# A helical minibinder against a blue copper domain

A tyrosine, flanked in its loop by an arginine and a histidine, is the most distinctive residue of this site. The target is a blue (type 1) copper domain-containing protein from an Anaerolineae bacterium, and the sequence shown may be one domain of it. All structures and outcomes described here are computed, and none is measured.

Target sequence: MMLNRRELLAMIGIGVGGLVTGCGTSREPNYTVVIRNAAVFDPATLVVPVGSVVAWHNRADRVHTITADPAQAQLPARVILPPGVTPFDSGNVFAGERWVYRFETPGTYVYFCRYHELDEMLGAITVVA

Starting binder, 63 residues: SKLPIILSIIEQIEFVIKTARRAIRRARNGGESEENRKAIALDLKKIAHYLKNIPELIKALLQ

In silico complex, binder last:
Amino acid sequence: MMLNRRELLAMIGIGVGGLVTGCGTSREPNYTVVIRNAAVFDPATLVVPVGSVVAWHNRADRVHTITADPAQAQLPARVILPPGVTPFDSGNVFAGERWVYRFETPGTYVYFCRYHELDEMLGAITVVA
Amino acid sequence: SKLPIILSIIEQIEFVIKTARRAIRRARNGGESEENRKAIALDLKKIAHYLKNIPELIKALLQ
Repeated sequence: MMLNRRELLAMIGIGVGGLVTGCGTSREPNYTVVIRNAAVFDPATLVVPVGSVVAWHNRADRVHTITADPAQAQLPARVILPPGVTPFDSGNVFAGERWVYRFETPGTYVYFCRYHELDEMLGAITVVA
Repeated sequence: SKLPIILSIIEQIEFVIKTARRAIRRARNGGESEENRKAIALDLKKIAHYLKNIPELIKALLQ
């Protein structure tokens, strides 16, 4: 079993972390999206408060990406970012691994997997103020 | 494990083959309608997309 950063921190600092860092600046994920063998993001749509940390867990047996970057898209019109947000790309998220992102800007984000873009592997996050 | 990367490469190859067979079938059977021409063009675009993904996954495999 691979210990990720979140699991390790929970094991070591459960009682101490809660007392010291309760200010809401934590990188601990608030929300989870699972990548499944059917090449889907689950849930496909998610609504989160601004400042939320979302983790994508790849539970599929394939490599996937979380990409919100029109420059990397074959169909750039499908990609949505709020004005002023820097496009992002996880790179390869290997089977059994995870990727996290903190959403600082309200608005709608529509992202895709680069390997399955034309198979409509899309997800959406709506970030509310 | 590198097996999921190998599976991803195989999957993109399978997409190329499946899409190519469909494009050939359309070229043989569908006539010269604008609708059929657009469908073939989309298939060719999909093939190019899948072919572009394969080197990227091979690079990941060789790391």

The site is made of loops. The target's tyrosine, Tyr115, lies between Arg114 and His116, while Val63, Phe94 and Leu118 supply nonpolar surface and Asp61, Arg62 and Asp119 add charge. The binder meets these loops with two helices, contacting them through positions 4 to 15 of helix 1 and 46 to 60 of helix 2. Each round applies a swap to the current lead, meaning the best design so far, which is initially the starting binder.

## The loops bearing Val63, Phe94 and Tyr115

Round 1 makes the swap L57Q in helix 2, where the binder's Leu57 rests against the target's Val63 and Tyr115. Predicted binding is greatly reduced, and the swap is discarded. The variant has no reliably placed complex from which to read contacts. A polar amide is probably a poor substitute for leucine against a valine and an aromatic ring.

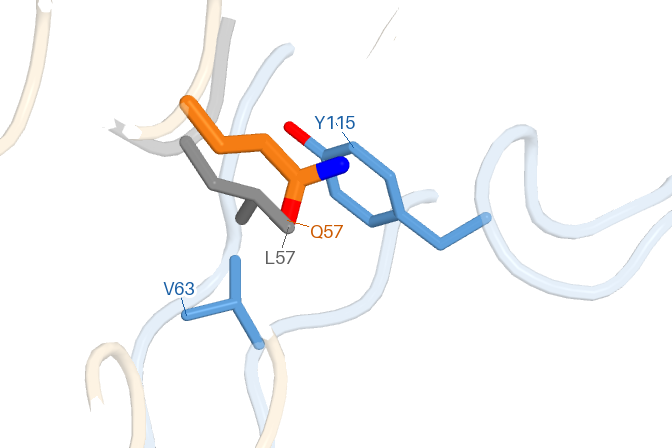
L57Q is laid onto the earlier design's pose beside Val63 and Tyr115, with the old side chain gray, the new one orange and target residues blue, as in all close-ups. Each close-up shows one of several predicted models, with close polar atoms joined by dashes; some don't hold up in repeat predictions, and the text doesn't count them.

In round 2, P4M replaces a proline near the start of helix 1 that touches the target's Ala95. The variant scores below the current lead and is dropped. Met4 keeps Ala95 and reaches the target's Asp61, and the binder's Glu11 gains packing against Arg62, but its Ile5 loses Val63. The longer side chain may shift this end of the helix, trading a nonpolar contact for less useful ones.

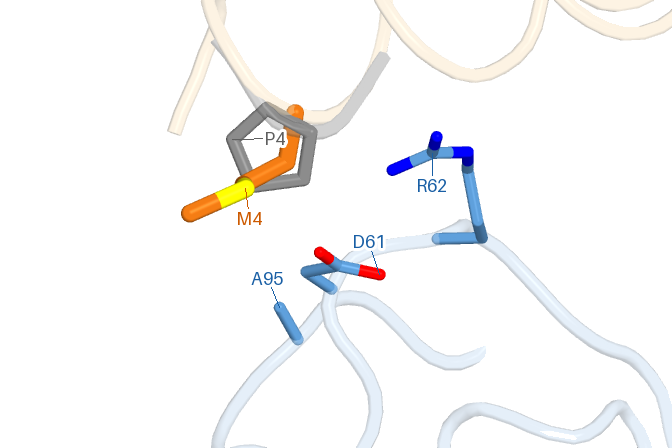
P4M is shown with the target's Asp61, Arg62 and Ala95.

The binder's Gln12, in helix 1, hydrogen-bonds to the backbone of the target's Tyr115, and round 3 changes it with Q12E. The modelled interface deteriorates sharply, so glutamine stays. No dependable binding geometry emerges. Glutamate is nearly the same shape but cannot donate a hydrogen bond, so if the partner is a backbone carbonyl, the swap would replace that bond with a repulsion.

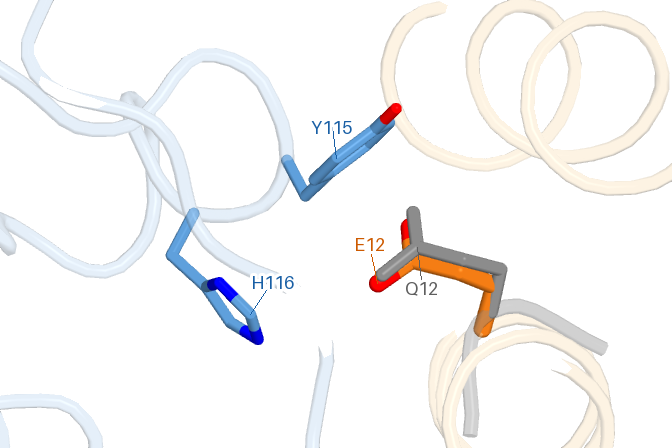
Q12E is shown with the target's Tyr115 and His116.

Round 4 returns to the leucine that touches the target's Val63 and Tyr115, this time with L57N. The variant scores far below the current lead, and its placement on the target is uncertain. Asparagine branches like leucine but is polar and less favorable in a helix. Together with the glutamine result, this suggests that the position needs a nonpolar side chain.

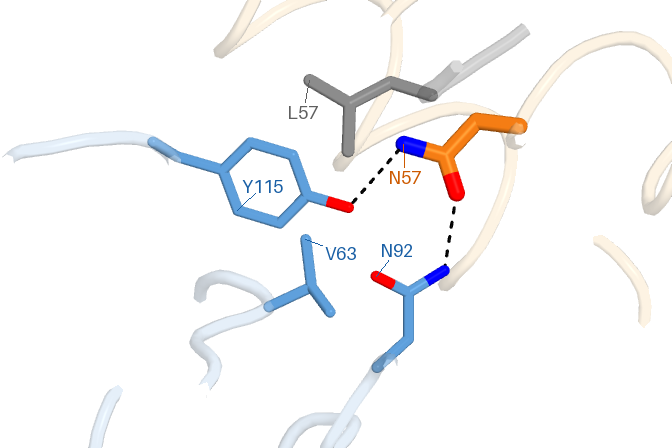
L57N is shown with the target's Val63, Asn92 and Tyr115.

Round 5 introduces A60T toward the end of helix 2, where the binder's alanine lies against the target's Phe94. Predicted binding is reduced, and alanine is retained. Thr60 still touches Phe94 and adds a hydrogen bond to the target's Asn92, yet the binder's Ile5 and Leu57 both lose Val63. The branched side chain may push the helices slightly out of position, at a cost the new bond does not repay.

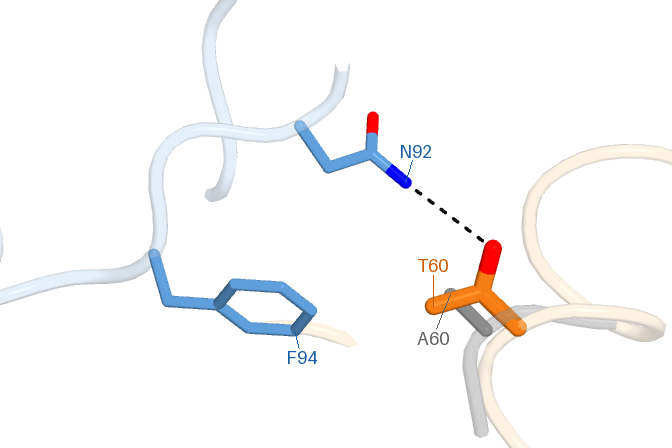
A60T is shown with the target's Asn92 and Phe94.

L57W, in round 6, puts tryptophan in place of the leucine that meets the target's Val63 and Tyr115. The result is a steep drop in predicted binding, and the current lead stands. The complex is too uncertain for contacts to be assigned. The indole ring is presumably too large for the space, which would mean that size matters here alongside polarity.

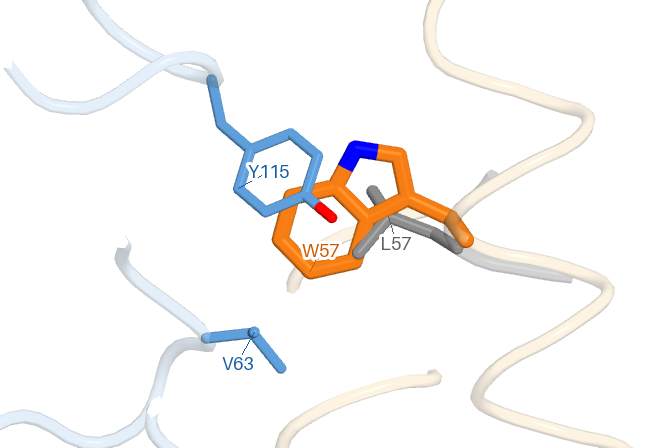
L57W is laid onto the earlier design's pose beside the target's Val63 and Tyr115.

## Arg114, His116 and the nonpolar patch

The binder's Glu56, in helix 2, forms a salt bridge with the target's Arg114 and both hydrogen-bonds to and packs against Tyr115. Round 7 neutralizes it with E56Q. The modelled interface deteriorates, and the swap is set aside. Gln56 makes a hydrogen bond to Arg114, but the salt bridge and the Tyr115 contacts are gone. The carboxylate appears to be what lets this position engage both residues at once.

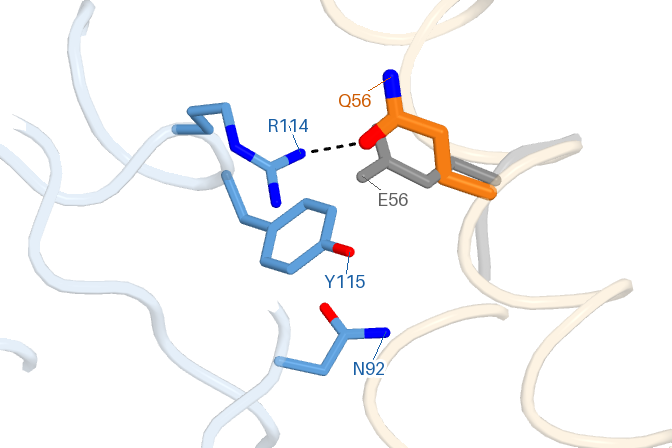
E56Q is shown with the target's Asn92, Arg114 and Tyr115.

Round 8 applies F15T to helix 1, removing a phenyl ring that leans on the target's His116. Predicted binding is essentially unchanged, and the current lead keeps its phenylalanine. Thr15 makes no persistent contact with the target. The ring contact therefore seems to contribute little, perhaps because the binder's Glu11 also engages His116.

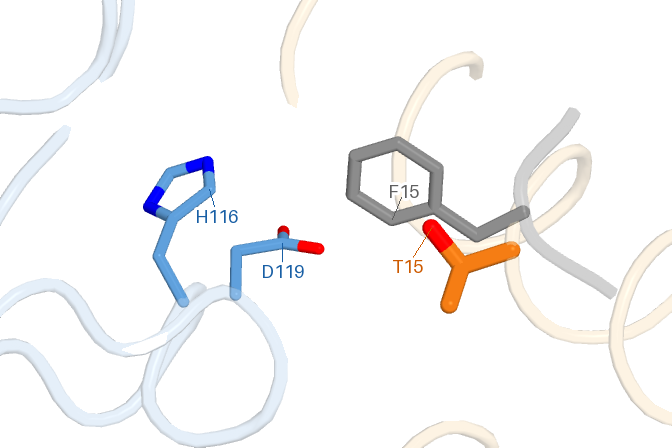
F15T is shown with the target's His116 and Asp119.

In round 9, L57F sets a phenyl ring where the binder's leucine touches the target's Val63 and Tyr115. The variant scores below the current lead and is not kept. Phe57 preserves both contacts, but the binder's Ile5 and Ser8 no longer pack against Val63, nor Glu56 against Tyr115. The ring seems to suit the nonpolar surroundings while taking up enough room to displace neighboring contacts.

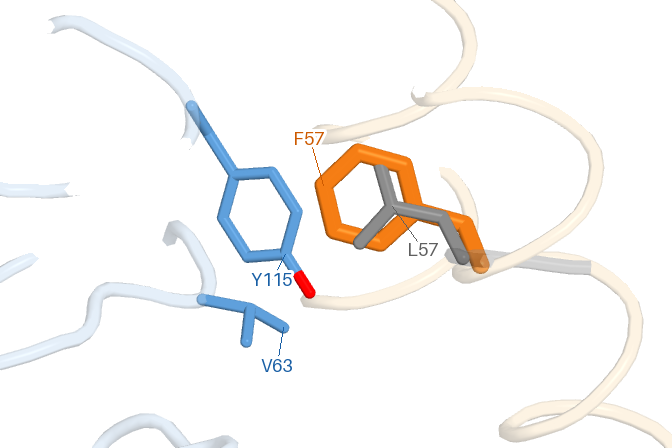
L57F is shown with the target's Val63 and Tyr115.

Round 10 makes I5Q in helix 1, at an isoleucine that contacts the target's Val63 and Phe94. The variant scores about level with the current lead, which stays in place. Gln5 holds on to Phe94 and gives up Val63. This position evidently tolerates a neutral amide, possibly because it is less enclosed than position 57. Loss of its Val63 contact alone is thus unlikely to explain the results in rounds 2, 5 and 9.

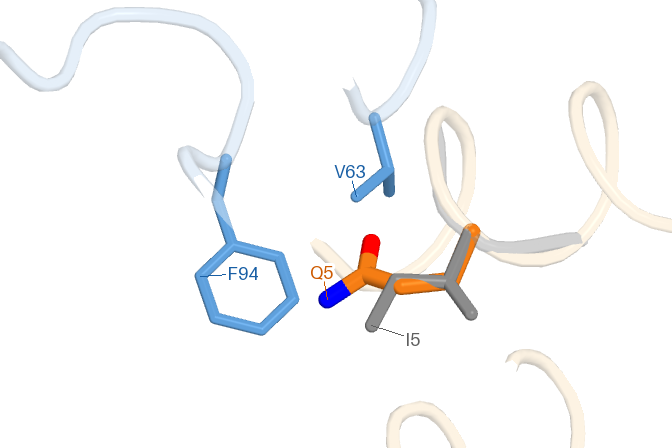
I5Q is shown with the target's Val63 and Phe94.

With L57M, round 11 exchanges the branched leucine beside the target's Val63 and Tyr115 for a flexible, unbranched chain. Predicted binding is reduced, so leucine remains. Met57 touches only Tyr115, while the binder's Ser8 loses its packing on Val63 and Ala60 loses Phe94. Methionine and phenylalanine cost less than the polar residues or tryptophan, which suggests a preference for a moderately sized nonpolar group, with leucine's shape fitting best.

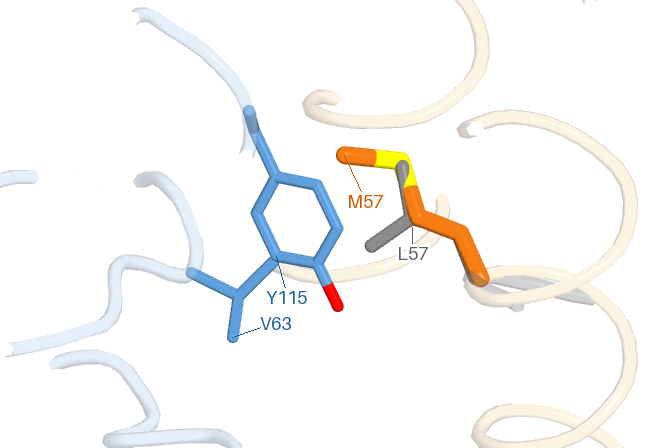
L57M is shown with the target's Val63 and Tyr115.

Round 12 uses E56K to reverse the charge of the binder glutamate that engages the target's Arg114 and Tyr115. The modelled interface deteriorates, and the current lead is kept. Lys56 makes none of the former contacts and brings a positive charge close to Arg114. Repulsion may contribute, but neutral glutamine also falls short, so loss of the acid is the likely common cause.

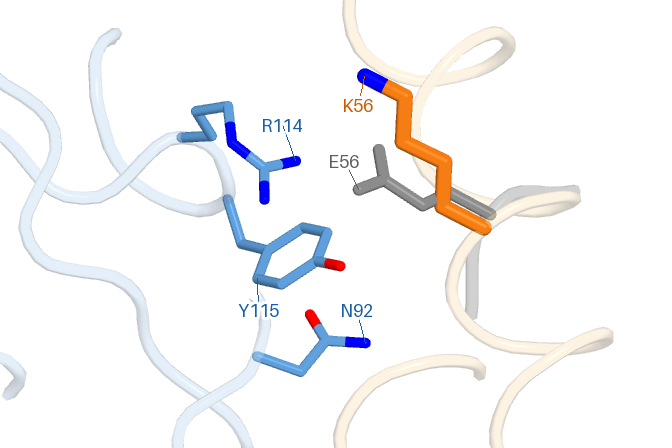
E56K is shown with the target's Asn92, Arg114 and Tyr115.

## The flanks of the interface

In round 13, L7R replaces a helix 1 leucine that lies along the target's Arg62. Predicted binding is improved, and the variant becomes the current lead. Arg7 keeps the Arg62 contact and extends to pack against the target's Asp61. Its long side chain covers more of this loop and may be attracted to the aspartate, although no salt bridge is seen. Those benefits apparently outweigh its proximity to the positive charge of Arg62.

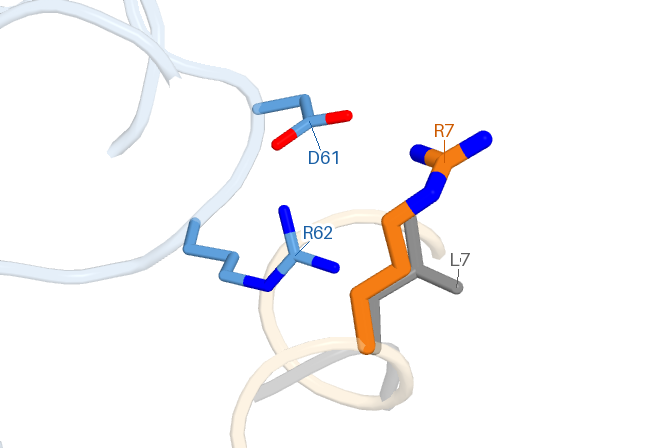
L7R is shown with the target's Asp61 and Arg62.

Round 14 adds P55E, at a helix 2 proline that has no lasting contact with the target. The variant scores above the current lead and takes its place, carrying L7R/P55E. Glu55 also stays clear of the target, and the binder's His49 loses its hydrogen bond to the Arg114 backbone, so the contacts do not explain the gain. Proline lacks the backbone NH needed for helical hydrogen bonding, and replacing it may steady the helix that presents Glu56 and Leu57.

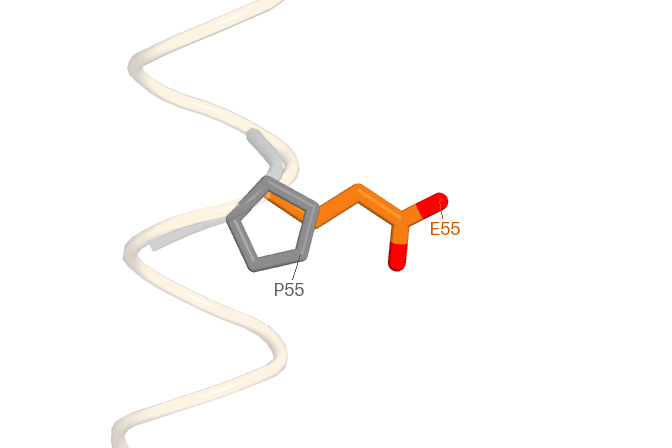
P55E is shown alone, with no target residue close enough to be drawn.

The binder's Lys46, in helix 2, packs against the target's Leu118, and round 15 changes it with K46R. Predicted binding is about the same, and the swap is not adopted. Arg46 still touches Leu118, and the binder's Pro4 gains Asp61, while His49 and Tyr50 lose Leu118 and Glu56 loses its packing on Tyr115. Either basic residue can probably supply the aliphatic stretch that meets the leucine, and the rearrangement has little net effect.

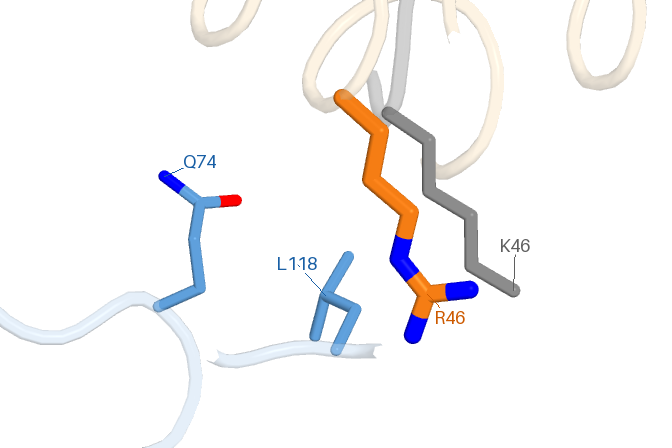
K46R is shown with the target's Gln74 and Leu118.

Round 16 places an acid in helix 1 with I5E, at the isoleucine touching the target's Val63 and Phe94. The modelled interface deteriorates, and isoleucine is retained. Glu5 keeps only Phe94, and a new salt bridge between the binder's Arg7 and the target's Asp61 does not compensate. Glutamine loses the same Val63 contact without evident cost, so the penalty probably comes from holding a negative charge against nonpolar surface.

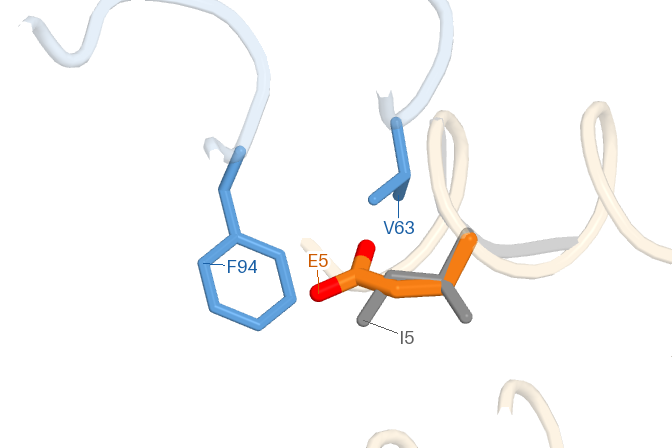
I5E is shown with the target's Val63 and Phe94.

## The interface as a whole

The best design overall carries L7R/P55E. It scores far above the starting binder, and its interface is predicted with confidence.

Final sequence: SKLPIIRSIIEQIEFVIKTARRAIRRARNGGESEENRKAIALDLKKIAHYLKNIEELIKALLQ

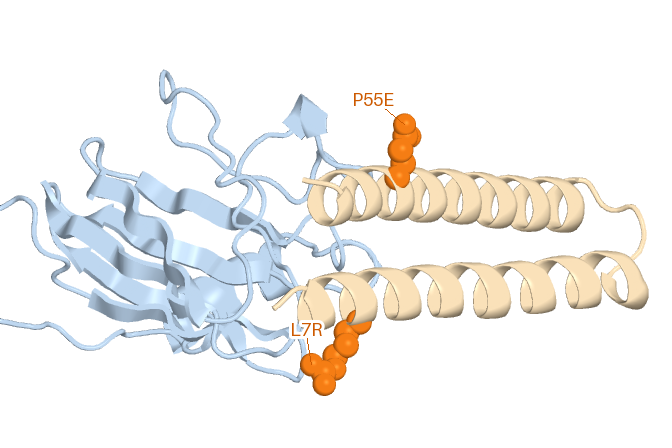
The whole final complex is shown with the target pale blue, the binder pale orange and the side chains that differ from the start as orange spheres.

The predictions favor a binder built around the target's Tyr115 and Val63. Binder position 57 calls for leucine against both, position 12 for glutamine to hydrogen-bond with the Tyr115 backbone, and position 56 for glutamate to engage Arg114 and Tyr115 together. The binder's Ser8 bonds to the Val63 backbone, Glu11 pairs with Arg62 and His116, and Asn53 packs against Tyr115, although these three are not varied.

Around this center, the predictions favor arginine at binder position 7, along the target's Asp61 and Arg62, and glutamate over proline at position 55. Compact residues do better at positions 4 and 60, with proline beside Ala95 and alanine beside Phe94. There is latitude for glutamine at 5, threonine at 15 and arginine at 46. The changes to avoid are polar or oversized side chains at 57, a negative charge at 5 or 12, loss of the acid at 56, and added bulk that gains a peripheral contact while disturbing the packing around Val63.